# Editing a minibinder against an HTH arsR-type protein

The target is an HTH arsR-type domain-containing protein from Bacteroidota.

Target sequence: MTHAKTAAFTEEQQQLARVAKALAHPARVAIVQLLASKTTCISGDIAAELPLSRTTVSQHLQELKALDLIRGEIDGLTVCYCLNTELLREVQQQFTAFFLEATSNPACGPADACAC

Starting binder sequence: SFEDLSDEELIELSEEIGEAFVEALEEFWERFQGDGNNLSPEELQRLRRAFARAEAFFNRLFSKILG

Predicted starting complex, target first:
Amino acid sequence: MTHAKTAAFTEEQQQLARVAKALAHPARVAIVQLLASKTTCISGDIAAELPLSRTTVSQHLQELKALDLIRGEIDGLTVCYCLNTELLREVQQQFTAFFLEATSNPACGPADACAC
Amino acid sequence: SFEDLSDEELIELSEEIGEAFVEALEEFWERFQGDGNNLSPEELQRLRRAFARAEAFFNRLFSKILG
Repeated sequence: MTHAKTAAFTEEQQQLARVAKALAHPARVAIVQLLASKTTCISGDIAAELPLSRTTVSQHLQELKALDLIRGEIDGLTVCYCLNTELLREVQQQFTAFFLEATSNPACGPADACAC
Repeated sequence: SFEDLSDEELIELSEEIGEAFVEALEEFWERFQGDGNNLSPEELQRLRRAFARAEAFFNRLFSKILG
């Protein structure tokens, strides 16, 4: 069934929305900023560097990991987290293309003189 | 006027943007599919404002985490 233009959003549109919601959240912004500030995966207690409980950090890490925005790797007795920079660069390109299209004013017709 | 967001301002904006941006995306894509072709000029302008704010937020975030 391929009525995507009339029945549902495309898979790419749905993914962009899921990633946007995941990244536009204060706790998850803080987590990704922390991970970005390191040159290697962070092992140990990420919650100790954030104003969040360990339970809350774990929930947000799972949400980020479920979208593959971060990677978790077992390192002995601990988990080592880092950003998935390859995916994040792809996502950045998707947002750039979307904002270019959305801000080029295709909704205002020439006859309306962009009454918007 | 989101050019010079501090880390704390970025975090605060993320909460405001999250739901508003997703709603704006859905309204925008409905127009592309024809089901939202009855959006008023005022609704389109609200979408543009929401997109401009989201653009500033995401551009700043990606610059900080990928730059």

Every structure and binding effect described here is predicted by computation, not measured.

## Mutant 1: A54V

Ala54, on the binder's second helix, rests against the target's Phe99. What happens when valine takes its place?

Result: Computed binding goes down sharply, and the starting design remains the incumbent, the best so far. No reliable bound arrangement emerges. The space beside Phe99 may be too tight for a branched side chain, and valine also suits a helix less well than alanine.

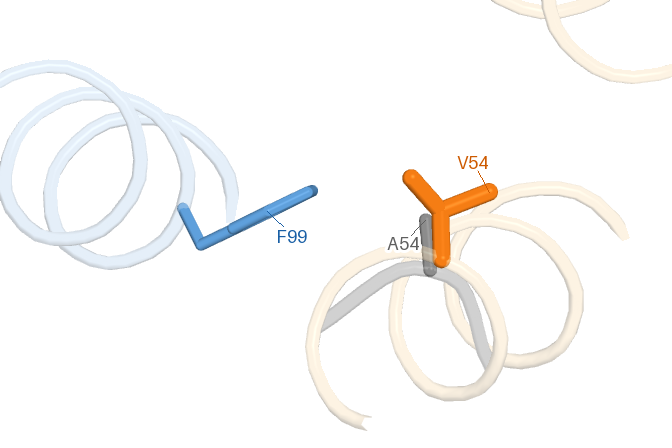
A54V beside target Phe99, with the old side chain in gray, the new one in orange and the target in blue. Here and below, any dashes link polar atoms that lie close in one sampled model; only those that persist from model to model count as bonds in the text.

## Mutant 2: I11V

Ile11, on the binder's first helix, touches target Pro26 and Val29. Does shortening it to valine matter?

Result: Computed binding is essentially unchanged, so the incumbent stays. Val11 keeps Pro26 but loses Val29, and binder Gln33 loses its hydrogen bond to the backbone of target Ala8. Neither lost contact appears decisive here.

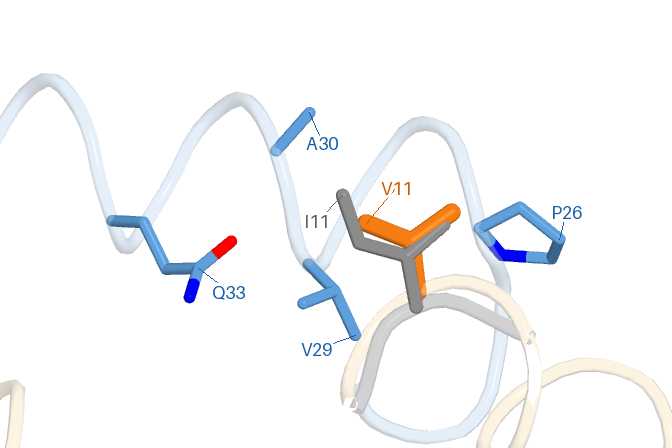
I11V with target Pro26, Val29, Ala30 and Gln33.

## Mutant 3: F51W

The binder's Phe51, in helix 2, lies against target Phe98, Phe99 and Ala102. How does the larger ring system of tryptophan fare?

Result: The edit is disfavored by the calculation and is dropped. The mutant cannot be placed on the target with confidence, so no contacts explain the loss. Tryptophan's shape may suit this patch less well.

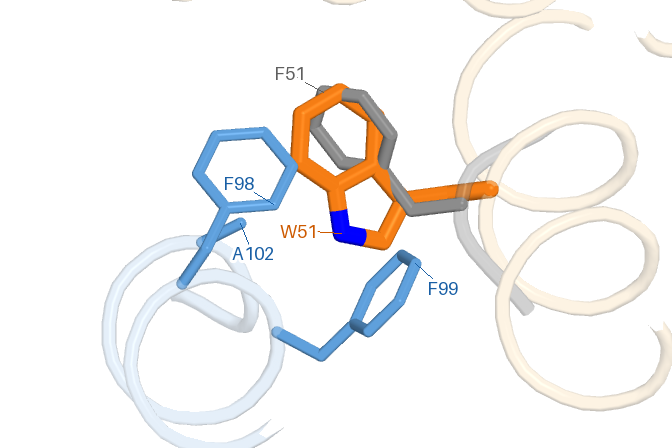
F51W with target Phe98, Phe99 and Ala102.

## Mutant 4: Q33V and R48A

Binder Gln33, in helix 1, hydrogen-bonds to the backbone of target Ala8. Binder Arg48, in helix 2, only grazes target Asn105, Ala107, Cys108 and Cys116. What follows when they become valine and alanine, respectively?

Result: The pair is computed to be unfavorable, and neither edit is kept. Val33 trades the hydrogen bond for contact with target Phe9, which binder Glu26 no longer touches. Ala48 makes no lasting contact. Removing polar side chains may be costly, but the two effects cannot be separated.

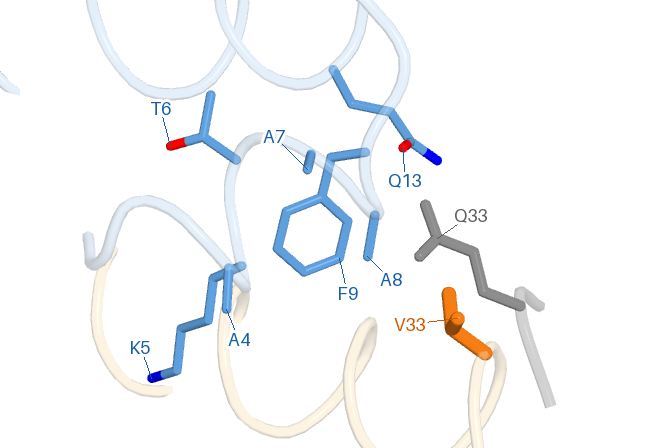
Q33V with the target's Ala4 through Phe9 and Gln13.

## Mutant 5: F28Y

Phe28, in binder helix 1, meets target Phe98 and Ala102. Tyrosine adds a hydroxyl to the ring. What does that do?

Result: Computed binding goes up sharply, and this mutant becomes the incumbent. Tyr28 stays on Phe98 but leaves Ala102, while binder Phe57 loosens from target Leu23. These contacts do not explain the gain. Possibly the hydroxyl suits a partly exposed position while the ring preserves aromatic packing.

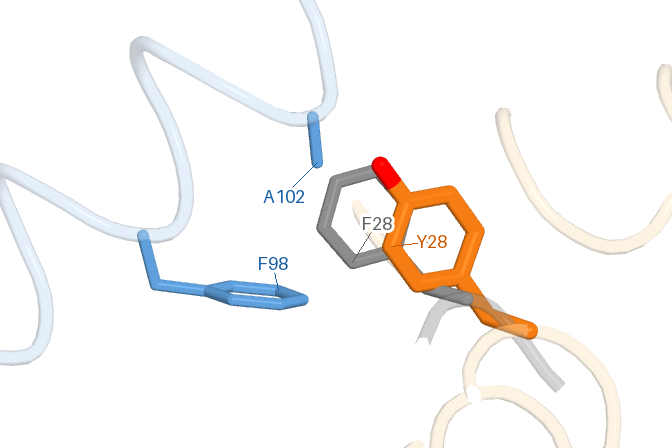
F28Y with target Phe98 and Ala102.

## Mutant 6: E23D and L44R

In the incumbent, neither Glu23 in helix 1 nor Leu44 in helix 2 touches the target consistently. What comes of shortening the first to aspartate and making the second a charged arginine?

Result: The pair is favored by the calculation, and both edits join F28Y in the incumbent. Neither new residue settles against the target. Elsewhere, binder Asp7 and Ile11 now touch target Gln33, with Asp7 also making a backbone hydrogen bond to it, and binder Ser14 leaves target Ala24 and His25. The binder may sit a little differently, though neither edit can be credited alone.

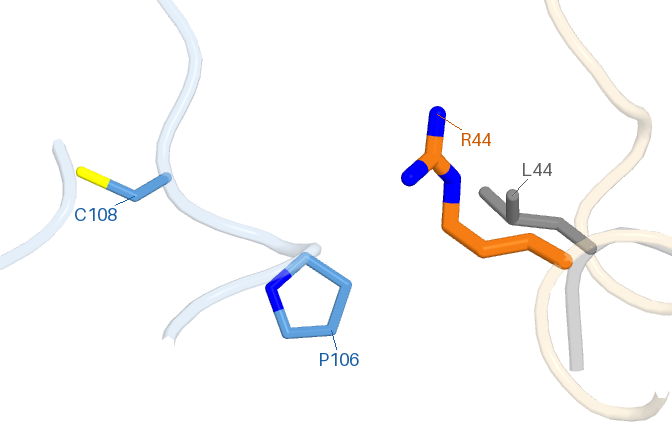
L44R with target Pro106 and Cys108.

## Mutant 7: D7N and W29M

In binder helix 1, Asp7 touches target Gln33 and makes a backbone hydrogen bond to it, while Trp29 spans target Phe9, Gln13, Ala17 and Phe98. How do asparagine at 7 and methionine at 29 compare?

Result: Together they are computed to be strongly unfavorable and are discarded. Asn7 still touches Gln33 but lacks the hydrogen bond. Met29 retains Phe9 and Gln13 and loses Ala17 and Phe98. A slender methionine probably cannot cover the surface that a broad indole does, although either edit could contribute.

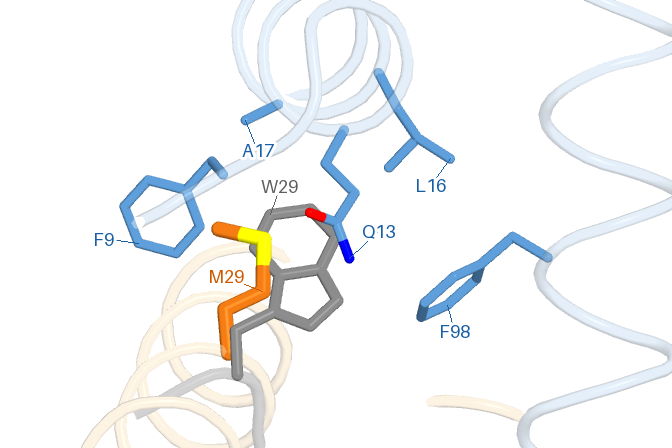
W29M with target Phe9, Gln13, Leu16, Ala17 and Phe98.

## Mutant 8: F57E

Phe57, in binder helix 2, now only brushes target Leu23 and Val29. What is the effect of glutamate here?

Result: Computed binding goes down steeply, so Phe57 stays. The model finds no dependable complex. A charge beside these nonpolar residues may be costly, or the ring may support the binder's own fold. Light contact with the target does not guarantee that a position is free to change.

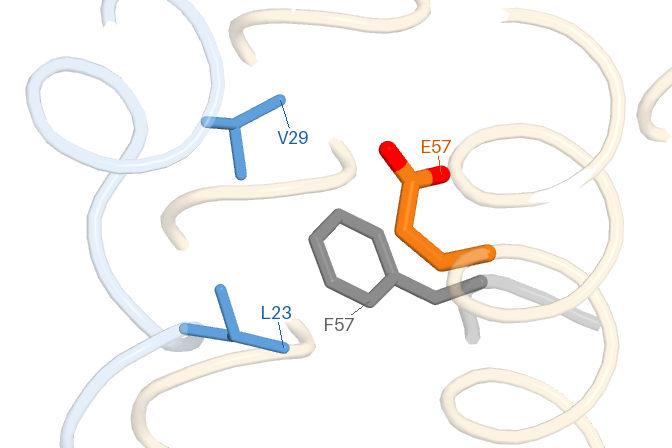
F57E with target Leu23 and Val29.

## Mutant 9: F51L and L61M

Along binder helix 2, Phe51 contacts target Phe98 and Ala102, and Leu61 contacts target Leu23. Leucine at 51 and methionine at 61 keep both sites hydrophobic. How does the mutant fare?

Result: It is strongly disfavored by the calculation, and the incumbent stands. Its placement on the target is uncertain. Losing the aromatic ring beside Phe98 is a plausible cause, but the more flexible Met61 could also matter.

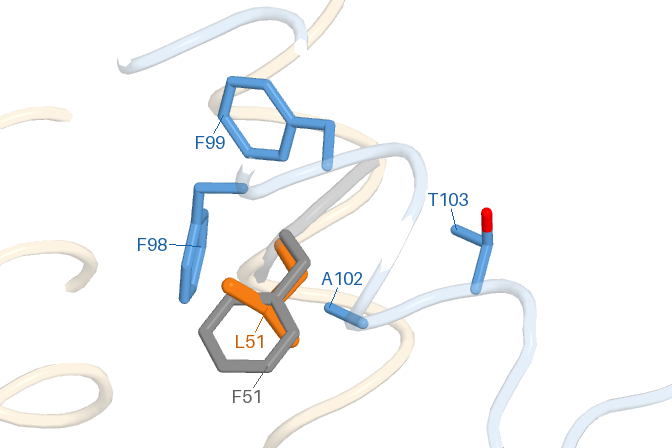
F51L with target Phe98, Phe99, Ala102 and Thr103.

## Mutant 10: F51W

Binder Phe51 sits against target Phe98 and Ala102. What does tryptophan do at this helix 2 site now that F28Y, E23D and L44R are present?

Result: The edit is computed to be highly unfavorable and is set aside. Trp51 touches target Phe98, Phe99 and Ala102, and binder Phe57 gains target Ala24. However, binder Asp7 loses target Gln33, hydrogen bond included, and binder Ile11 loses target Ala30. The larger ring may shift the binder at the expense of distant contacts.

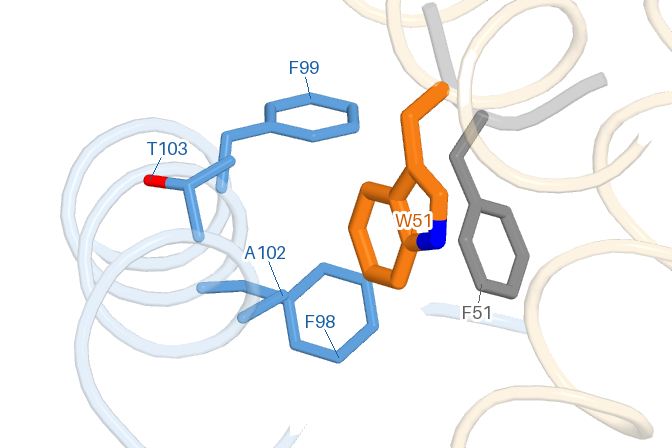
F51W with target Phe98, Phe99, Ala102 and Thr103.

## Mutant 11: E15Q

Glu15, in binder helix 1, skims target Ala24, His25 and Pro26. Glutamine is similar in size but uncharged. Does the swap make a difference?

Result: Computed binding goes down by a large margin, and Glu15 is retained. Gln15 rests on Pro26, binder Leu10 gains target Val29, and binder Ser14 and Phe57 gain target Ala24. Meanwhile, target Gln33 loses its hydrogen bond with binder Asp7 and its contact with binder Ile11, and binder Val22 leaves target Ala20. The negative charge may help position the binder, perhaps through attraction to the start of the target helix at Pro26.

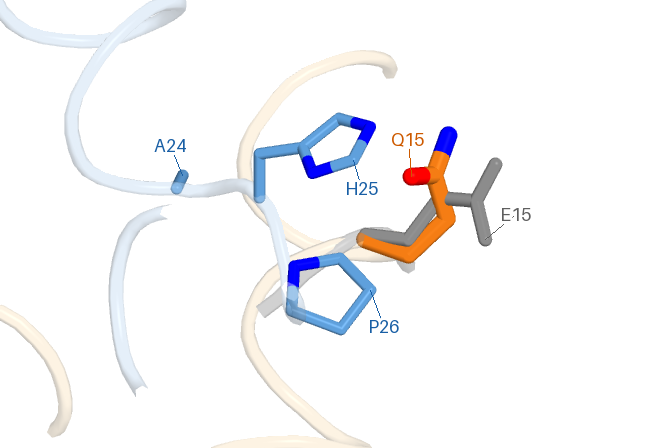
E15Q with target Ala24, His25 and Pro26.

## Mutant 12: L66Y

Near the end of binder helix 2, Leu66 nestles among target Thr85, Leu88, Arg89 and Gln92. How does tyrosine, with its ring and hydroxyl, compare?

Result: Tyrosine is disfavored by the calculation and is not adopted. It hydrogen-bonds to the backbones of Thr85 and Arg89 and touches Leu88, Arg89 and Gln92. Farther off, binder Ser14 exchanges target Val29 for Ala24 and His25, and binder Phe57 gains Ala24. Binder Ile11 and Val22 lose target Gln33 and Ala20, respectively. The new hydrogen bonds apparently do not repay the rearrangement.

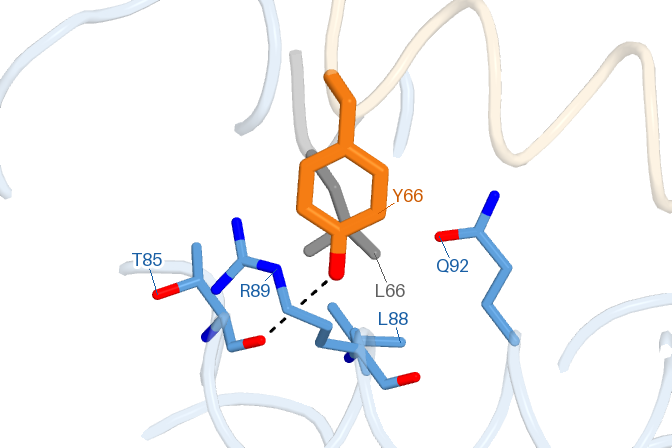
L66Y with target Thr85, Leu88, Arg89 and Gln92.

## Mutant 13: A52V

Ala52, in binder helix 2, has no persistent partner on the target. What happens when it grows to valine?

Result: The edit is computed to be about neutral, leaving the incumbent in place. Val52 makes only glancing contact with target Thr103. There seems to be room for the extra bulk, but little for it to grip.

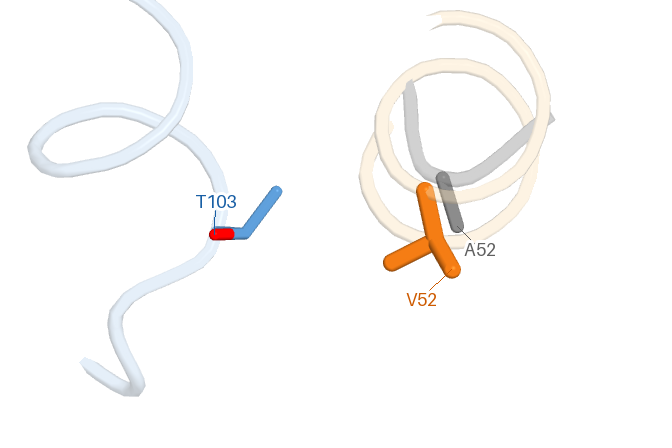
A52V with target Thr103.

## Mutant 14: E55F and L66Y

In binder helix 2, Glu55 lies against target Phe99, and Leu66 against target Thr85, Leu88, Arg89 and Gln92. What does phenylalanine at 55 do in combination with tyrosine at 66?

Result: The combination is heavily disfavored by the calculation, and neither edit is carried forward. No trustworthy bound structure is obtained. Because L66Y alone costs less, E55F probably adds harm in this setting, perhaps by crowding Phe99 with a rigid ring.

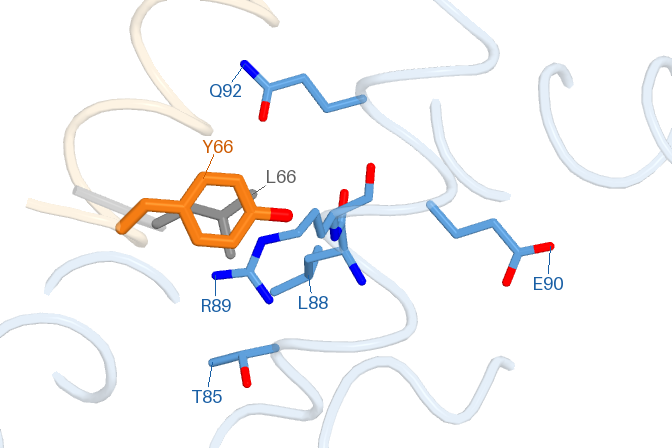
L66Y with target Thr85, Leu88, Arg89, Glu90 and Gln92.

## Mutant 15: Q33W

The binder's own Gln33, in helix 1, now makes only faint contact with target Ala8, Phe9 and Gln13. What does a bulky tryptophan change?

Result: Computed binding stays about level, and the incumbent keeps glutamine. Trp33 finds no stable contact with the target, suggesting that this position lies at the fringe of the interface.

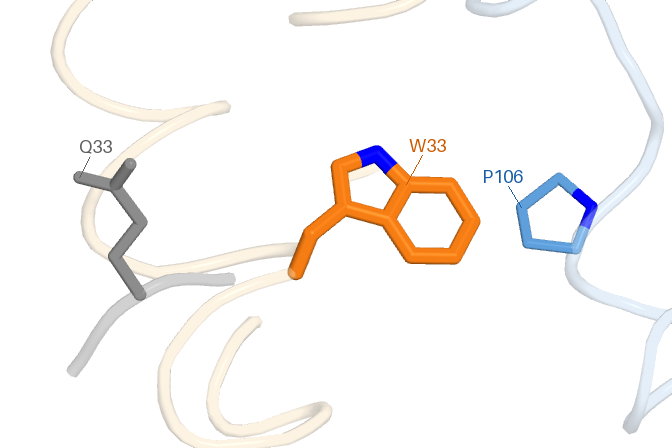
Q33W with target Pro106, the old binder superimposed on the new pose.

## Mutant 16: F58I

Phe58, in binder helix 2, reaches target Ala20, Leu23 and Phe95. How does isoleucine, also hydrophobic but smaller and branched, fare there?

Result: Isoleucine is computed to be very unfavorable, so Phe58 remains. The prediction gives no convincing position for the mutant. The flat ring likely bridges the target helices bearing Ala20 and Phe95 in a way that the shorter side chain cannot.

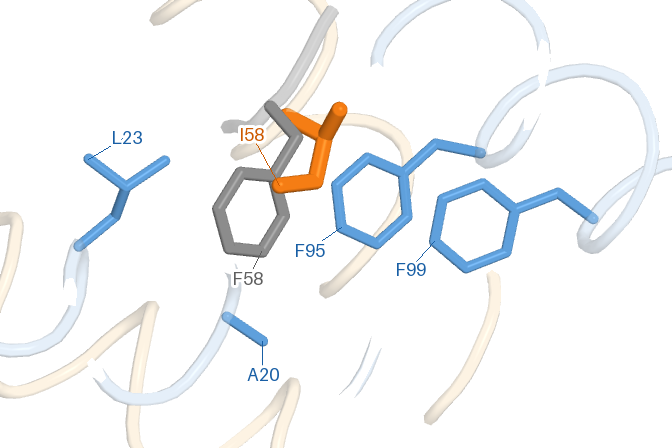
F58I with target Ala20, Leu23, Phe95 and Phe99.

## Mutant 17: L66Q

Binder Leu66 contacts target Thr85, Leu88, Arg89 and Gln92, a partly polar group. What happens with glutamine at this end of helix 2?

Result: Computed binding goes down greatly, and leucine stays. Gln66 only brushes those same residues, binder Ile65 loses target Ala36, and binder Ile11 loses target Val29. Taken with the tyrosine result, this suggests that the site prefers a compact nonpolar side chain against Leu88 and the carbon portions of its polar neighbors.

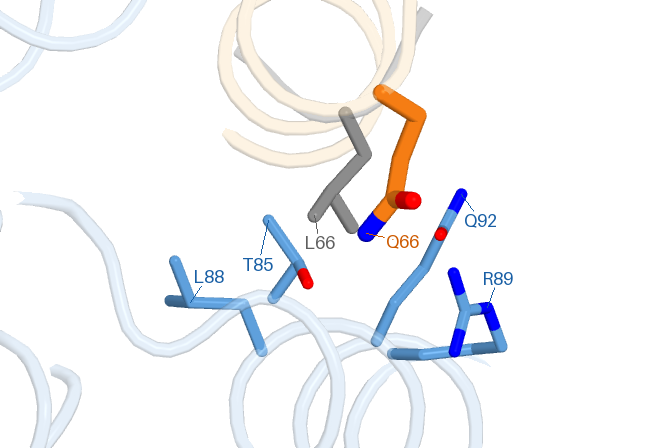
L66Q with target Thr85, Leu88, Arg89 and Gln92.

## Mutant 18: E55K

Glu55, in binder helix 2, leans on target Phe99. What does reversing its charge with lysine do?

Result: The calculation shows no clear preference, and the incumbent is unchanged. Lys55 also leans on Phe99. The contact probably depends on the flexible carbon chain that both residues offer, with the sign of the charge mattering little.

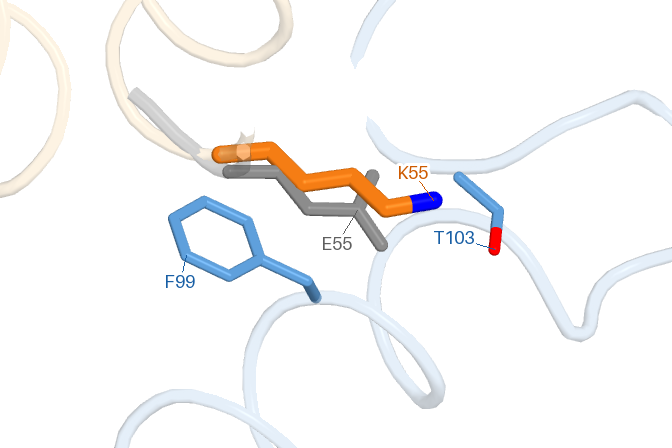
E55K with target Phe99 and Thr103.

## The final design: F28Y, E23D and L44R

The best design overall is mutant 6, which carries F28Y, E23D and L44R. It is strongly favored over the start by the calculation, and its interface is predicted with confidence.

Final binder sequence: SFEDLSDEELIELSEEIGEAFVDALEEYWERFQGDGNNLSPEERQRLRRAFARAEAFFNRLFSKILG

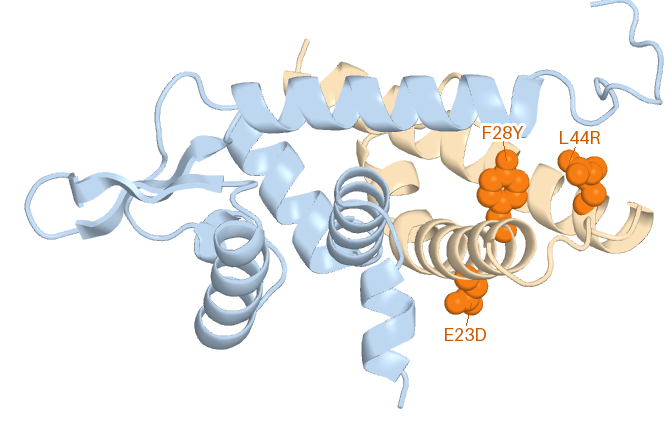
The final complex, with the target in pale blue, the binder in pale orange and the side chains changed by E23D, F28Y and L44R as orange spheres.

## What this target wants from a binder

The predictions favor two helices that cover a largely hydrophobic target surface with closely fitting side chains. At the center, binder Phe21, Leu25, Tyr28, Trp29, Phe51, Ala54, Phe58 and Phe62 gather around target Phe95, Phe98 and Phe99. Among the residues tried, the calculation prefers tyrosine at 28, phenylalanine at 51 and 58, and a small alanine at 54. Trp29 looks worth keeping, though it is changed only in a pair. The case for Phe21, Leu25 and Phe62 rests on modelled contacts alone.

Beyond the center, the predictions favor the binder's nonpolar Leu66 against target Leu88, with binder Leu61 and Ile65 extending the hydrophobic face. They also favor keeping binder Phe57 and the charge of Glu15, despite their light contacts. The backbone hydrogen bond between binder Asp7 and target Gln33 appears with the favored Asp23 and Arg44 pair and vanishes in several disfavored mutants, so it may mark a well-seated binder.

The changes to avoid, by these predictions, are extra bulk at binder positions 51 and 54, a smaller branched residue at 58, a negative charge at 57, a polar or bulky aromatic residue at 66, and probably a ring at 55. Valine at 11 or 52, tryptophan at 33 and lysine at 55 are tolerated without computed gain. New contacts at an edited site can come with losses far away, so each edit is best judged across the whole interface.